# Fitting a helical minibinder to an Arthrobacter WXG100 protein

A lone tryptophan sits in a loop at the edge of an otherwise helical site, where leucines and aromatic rings mingle with glutamates and arginines. The site belongs to a WXG100 family type VII secretion target from Arthrobacter. Every structure and binding effect described here was computed, not measured.

Target sequence: MDGQAVWRFPDDPGGGVAVQVSAFEAELRRHRDILDDLRRQALSVTLLSWESPAGRSFRTYLWARCAELARTVELLGAAAEELGSYGRLLGEAELLQRQVGL

Starting binder: MRARRLRRRVARRGRRAVRRIERAFRAVRDLVSGFGHPSPKAQRVFRRLFETMMRFIEELERAAA

Structure prediction before any mutation:
């Protein structure tokens, strides 16, 4: 099952697997940026003055959600970075395969 | 070029990418659970992100098979 044929994927008419992975990376980074924008918007709400006990409870809740947003944004960035590395290696493998006729 | 070494590197990097995507996906799932009643805007963002992550996982798993 280690027959990893990632660079032997010639049946993909839209381009090689490396091109698809690069497109995935770009799309993931776009979604990460959108989510980070949502995080900044939520954070701005936590900075408002909340004088009542109920208001302070909501701020505490939303602040915790902003922390989870930040963690998720970071993890999406790490995933995109790893996709980028993988795509570059796939591109090298596809190029080598083409050069040696395999 | 060392084709055997390159194949091993590609396989290793691919598995790492899948693990990173899966970790991020779990974070998205947890995020959605924690929000309770998100705004319509936030709900749209979460839905699109969730759908995108599912597609990535499926495509990467298919390519590795």
């Amino acid at each position: 099952m280690d027959g990893q044929a990632v660079w032997r994927f010639p049946d993909d008419p839209g381009g090689g697997v490396a091109v698809q992975v690069s497109a995935f990376e770009a799309e993931l980074r776009r979604h990460r940026d959108i989510l980070d924008d949502l995080r900044r918007q939520a954070l701005s709400v936590t900075l408002l003055s909340w004088e009542s006990p109920a208001g302070r409870s909501f701020r505490t809740y939303l602040w915790a959600r902003c922390a989870e947003l930040a963690r998720t944004v970071e993890l999406l960035g790490a995933a995109a970075e790893e996709l980028g590395s993988y795509g570059r290696l796939l591109g090298e493998a596809e190029l080598l395969q083409r050069q040696v006729g395999l | 070029m060392r084709a055997r070494r390159l194949r091993r590197r590609v396989a290793r990097r691919g598995r790492r990418a899948v693990r990173r995507i899966e970790r991020a996906f779990r974070a998205v799932r947890d995020l959605v659970s924690g929000f309770g009643h998100p705004s319509p805007k936030a709900q749209r963002v979460f839905r699109r992100l969730f759908e995108t992550m599912m597609r990535f996982i499926e495509e990467l798993e298919r390519a590795a098979a």

The 65-residue binder laid two helices and their connecting loop against this surface. Each variant was made from the best design so far, called the parent, and compared with it.

## 1. R13Q and F35L

Together, R13Q and F35L were computed to be strongly unfavorable. In the binder's first helix, Gln13 still touched target Tyr86 and Leu89 but lacked the arginine's salt bridge to Glu82. In the loop, the new leucine no longer reached target Leu69. Either loss could have contributed.

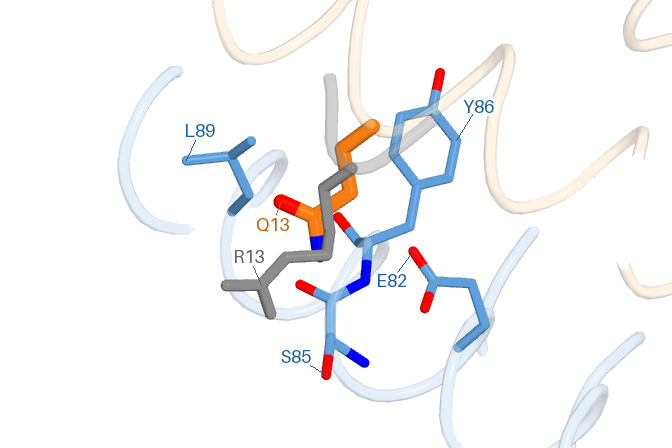
R13Q beside target Glu82, Ser85, Tyr86 and Leu89, with the old side chain gray, the new one orange and target residues blue. The close-ups each come from a single predicted structure, whose polar contacts are dashed; only those that persist from model to model count as bonds in the text.

## 2. R55N and A65Y

The variant carrying R55N and A65Y came out behind in the prediction. Arg55, in the binder's second helix, had formed a salt bridge with target Glu27, whereas the shorter, neutral asparagine found no steady partner. The binder's last residue made no lasting contact as alanine or tyrosine, leaving the bridge as the likelier cause.

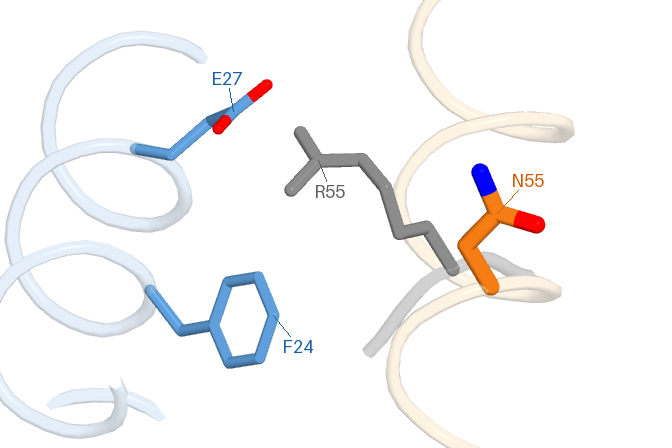
R55N with target Phe24 and Glu27.

## 3. R55E

With R55E alone, the modelled interface deteriorated sharply. The bridge to target Glu27 disappeared again, and this time an acid stood in place of its positive partner. Both results suggested that the position needed a positive charge, with repulsion possibly adding to the cost here.

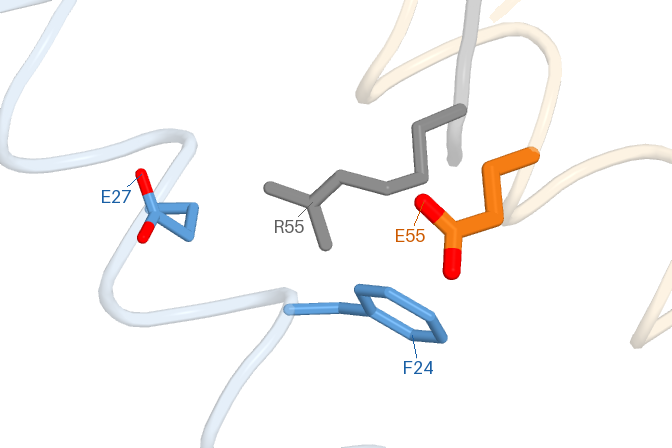
R55E near target Phe24 and Glu27.

## 4. R7V and F56Y

Combining R7V with F56Y gave what was expected to be a weaker binder. Val7 grazed target Trp7, where the arginine had made no steady contact. Tyr56 lay against target Phe24, Glu27 and Leu28, just as phenylalanine had. Binder Phe35 lost target Leu69, but the contacts did not single out either swap.

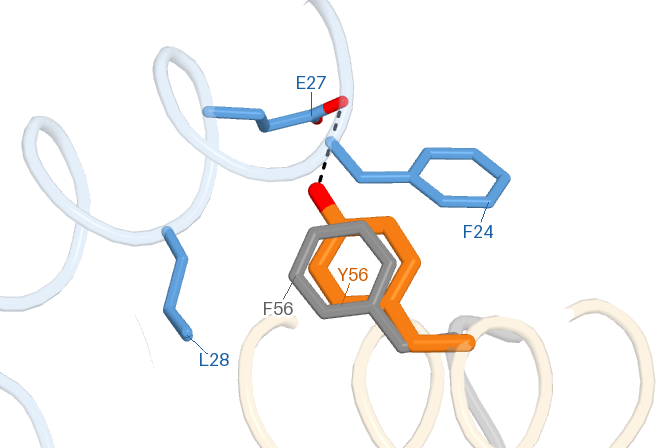
F56Y against target Phe24, Glu27 and Leu28.

## 5. A17K and L60M

The A17K and L60M pair was predicted to bind much more weakly, and could not be placed reliably on the target. Binder Ala17 had skimmed target Glu82, Leu83 and Tyr86, while Leu60 had no steady contact. Lysine may have been too long for the space, though the swaps were not separated.

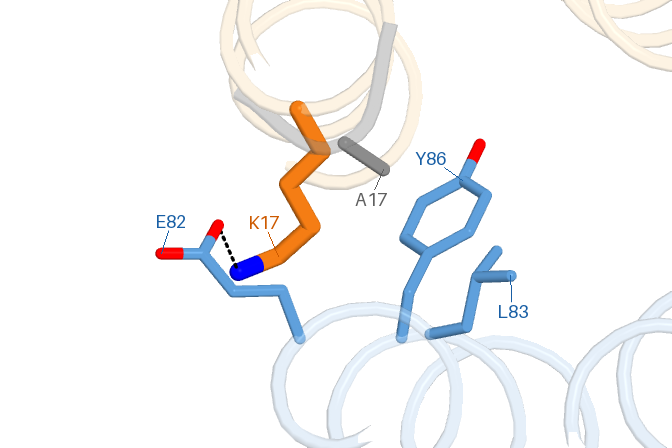
A17K among target Glu82, Leu83 and Tyr86.

## 6. R7L

R7L was computed to be unfavorable. Neither side chain held a steady target contact, so there was no local explanation. Farther away, binder Lys41 lost its hydrogen bond to target Gln41, and binder Ala42 left target Leu38.

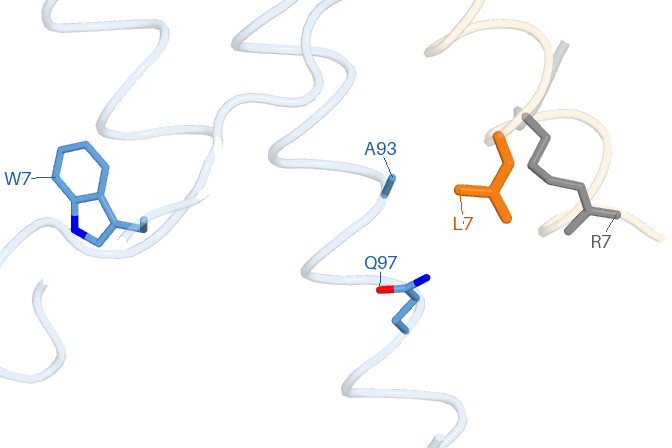
R7L with target Trp7, Ala93 and Gln97.

## 7. A24E and V45F

Introducing A24E and V45F put the variant far behind in the prediction, with no dependable binding arrangement. Binder Ala24 had nestled against target Leu75 and Leu76, and binder Val45 against target Ile34. A charge among leucines or a bulky ring in valine's place could each have disrupted the fit.

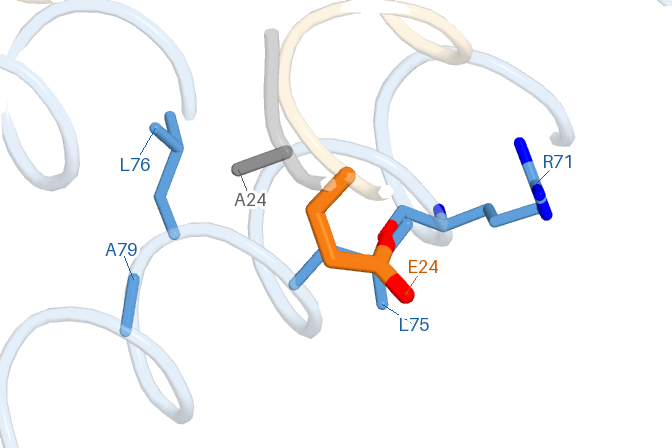
A24E, overlaid on the parent's pose, with target Arg71, Leu75, Leu76 and Ala79.

## 8. L31K

L31K was expected to give a far weaker binder. Near the end of the binder's first helix, Leu31 had fitted among target Leu35, Glu68, Leu69 and Thr72. With lysine, no convincing complex emerged. Despite the nearby glutamate, this largely nonpolar niche probably could not accommodate a charge.

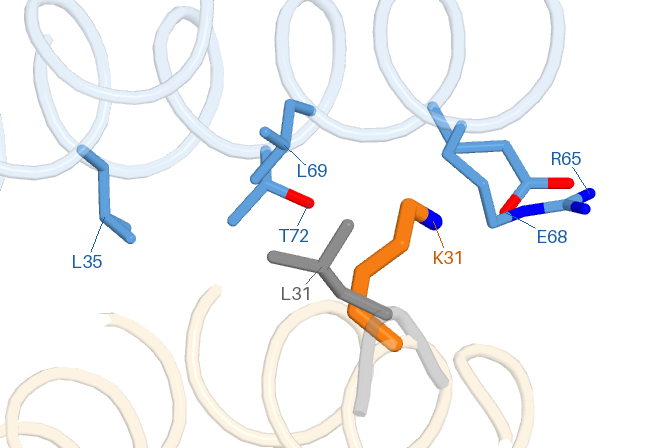
L31K among target Leu35, Arg65, Glu68, Leu69 and Thr72.

## 9. R13S and F56V

With R13S and F56V, the modelled interface improved. Binder Ser13 gave up the salt bridge to target Glu82, but touched Tyr86 and hydrogen-bonded to its backbone. Binder Val56 kept target Phe24 and exchanged Glu27 and Leu28 for Leu83. Smaller side chains may have let the helices settle better, although neither swap could be credited alone. Both were carried into the new parent.

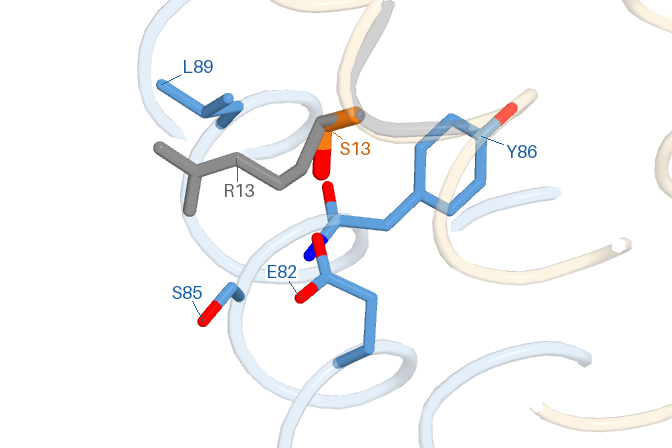
R13S beside target Glu82, Ser85, Tyr86 and Leu89.

## 10. S13Y and A17F

S13Y with A17F was computed to be highly unfavorable, leaving the binder's placement uncertain. In the parent, Ser13 had met target Tyr86 and Ala17 had rested on target Glu82. Aromatic rings on successive turns of the first helix probably crowded this close approach.

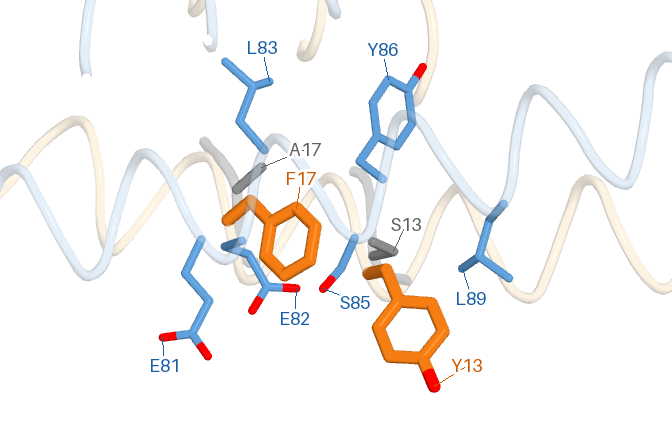
A17F and S13Y, superimposed on the parent's pose, with target Glu81, Glu82, Leu83, Ser85, Tyr86 and Leu89.

## 11. F35Y

F35Y left predicted binding about the same. The binder's loop phenylalanine had leaned on target Arg65 and Leu69, whereas tyrosine only brushed Tyr61. Those particular ring contacts seemed dispensable, but the parent kept Phe35.

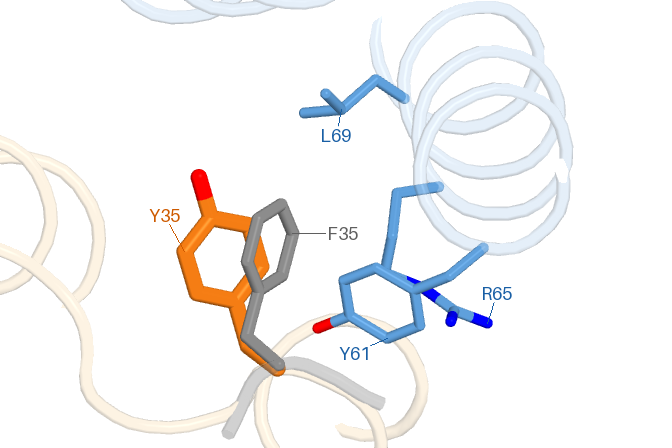
F35Y near target Tyr61, Arg65 and Leu69.

## 12. V10A

The modelled interface was no better or worse overall with V10A. Binder Val10 had pressed against target Tyr86, Leu89 and Leu90, and alanine made only faint contact with the first two. New hydrogen bonds, from binder Ser13 to target Glu82 and binder Arg20 to the backbone of target Ala78, may have compensated. Valine stayed.

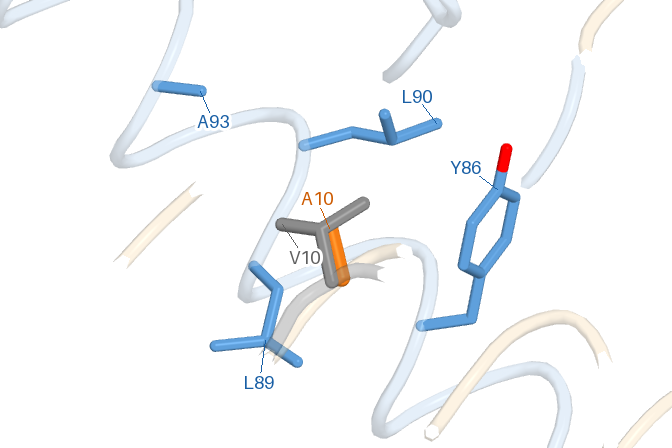
V10A facing target Tyr86, Leu89, Leu90 and Ala93.

## 13. A64I

A64I came out ahead in the prediction and joined the parent. At the end of the binder's second helix, alanine had made no steady contact, and isoleucine just reached target Tyr86. Meanwhile, binder Ala17 gained target Leu83 and binder Ile21 gained Leu28 and Leu83, while some other contacts lapsed. The benefit may have come indirectly, from better seating against these leucines.

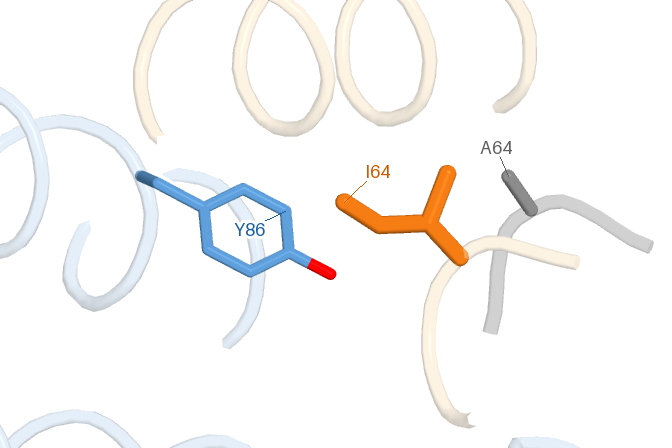
A64I beside target Tyr86.

## 14. G34S

G34S was computed to be roughly neutral. At the tip of the binder's first helix, glycine had lightly touched target Tyr61 and Arg65. Serine lay against Arg65 and hydrogen-bonded to it, perhaps gaining little over bonding to water. The swap was not kept.

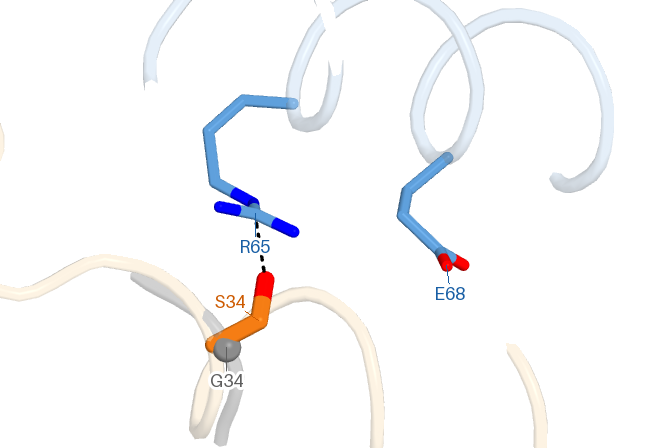
G34S with target Arg65 and Glu68.

## 15. L6R and F46R

The modelled interface deteriorated badly with L6R and F46R. Binder Arg6 kept the leucine's contact with target Ala93 and added Leu96. Binder Phe46 had covered target Leu35 and Leu38, but Arg46 met Phe58 and Tyr61 instead, and the whole binder shifted. Putting a charge at that leucine patch was a plausible, though unisolated, cause.

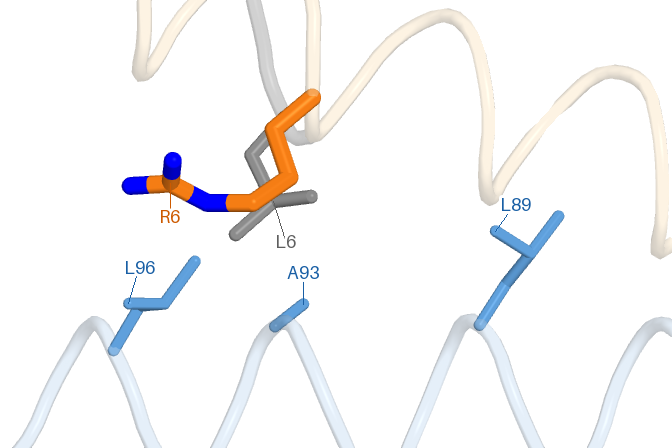
L6R near target Leu89, Ala93 and Leu96.

## 16. R20K and F46M

A variant with R20K and F46M was predicted to bind far more weakly. Binder Lys20 preserved the arginine's charge and its contacts with target Ala79 and Glu82. Met46, however, had no steady hold on target Leu35 or Leu38, making the missing ring the stronger suspect.

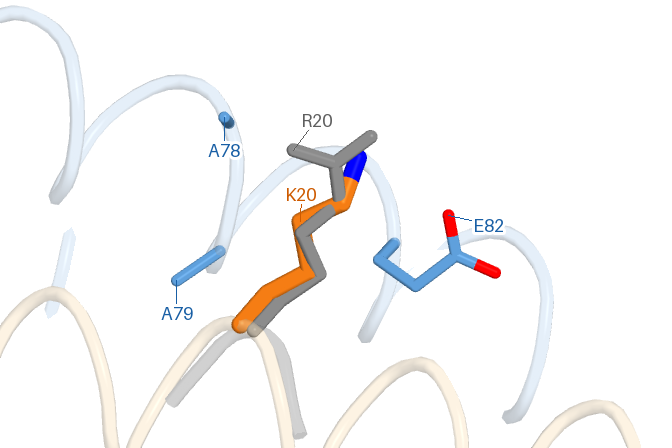
R20K against target Ala78, Ala79 and Glu82.

## 17. V56I

V56I finished about level with the parent in the prediction. Both branched side chains rested on target Phe24, so the extra carbon apparently fitted without adding much. Valine was retained.

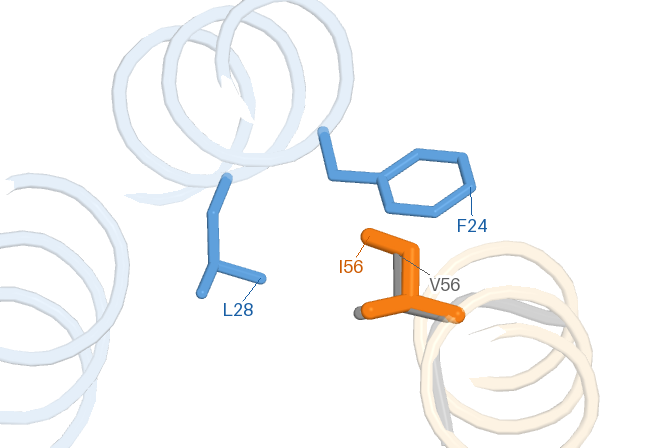
V56I with target Phe24 and Leu28.

## 18. F46M

On its own, F46M was computed to be strongly unfavorable. Methionine only skimmed target Leu35 and missed Leu38, so this swap could suffice to explain variant 16. Hydrophobicity was apparently not enough, and the broad, rigid ring probably covered the leucines better than a flexible chain.

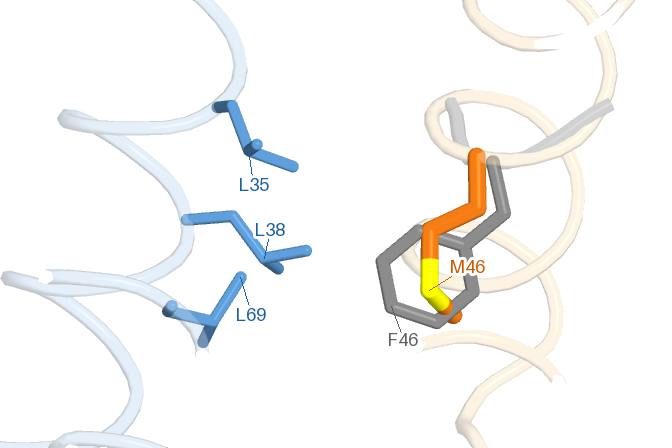
F46M among target Leu35, Leu38 and Leu69.

## The best design

Variant 13, carrying R13S, F56V and A64I, was the best overall. It was expected to be a much stronger binder than the starting design, and its interface was modelled with confidence.

Final sequence: MRARRLRRRVARSGRRAVRRIERAFRAVRDLVSGFGHPSPKAQRVFRRLFETMMRVIEELERAIA

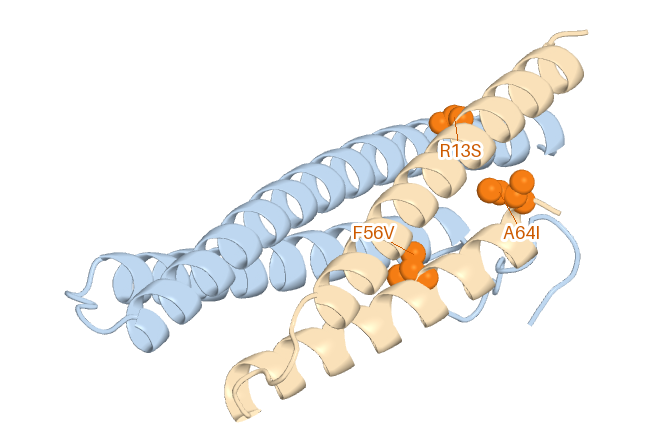
The final complex, with the target pale blue, the binder pale orange and the side chains changed from the start as orange spheres.

## What the target wants

The predictions favored nonpolar cover for the target's leucines, flanked by well-placed charges. The clearest preferences were binder Leu31 against target Leu35, Leu69 and Thr72, binder Phe46 over target Leu35 and Leu38, and binder Arg55 opposite target Glu27. Binder Ile21, Leu49 and Met53 extended the nonpolar contact, and Arg16 paired with target Glu82, though none of these was varied.

Small residues were favored at binder positions 13, 17 and 24, and a branched aliphatic one at 56, with that evidence coming mostly from paired swaps. Isoleucine at 64 helped, perhaps indirectly, while positions 10, 34 and 35 tolerated modest changes.

The predictions argued against a charge at binder position 31, loss of the ring at 46, an acid at 55, and bulk where the first helix ran close to the target. They also favored keeping binder Arg7, even though it had no steady target contact.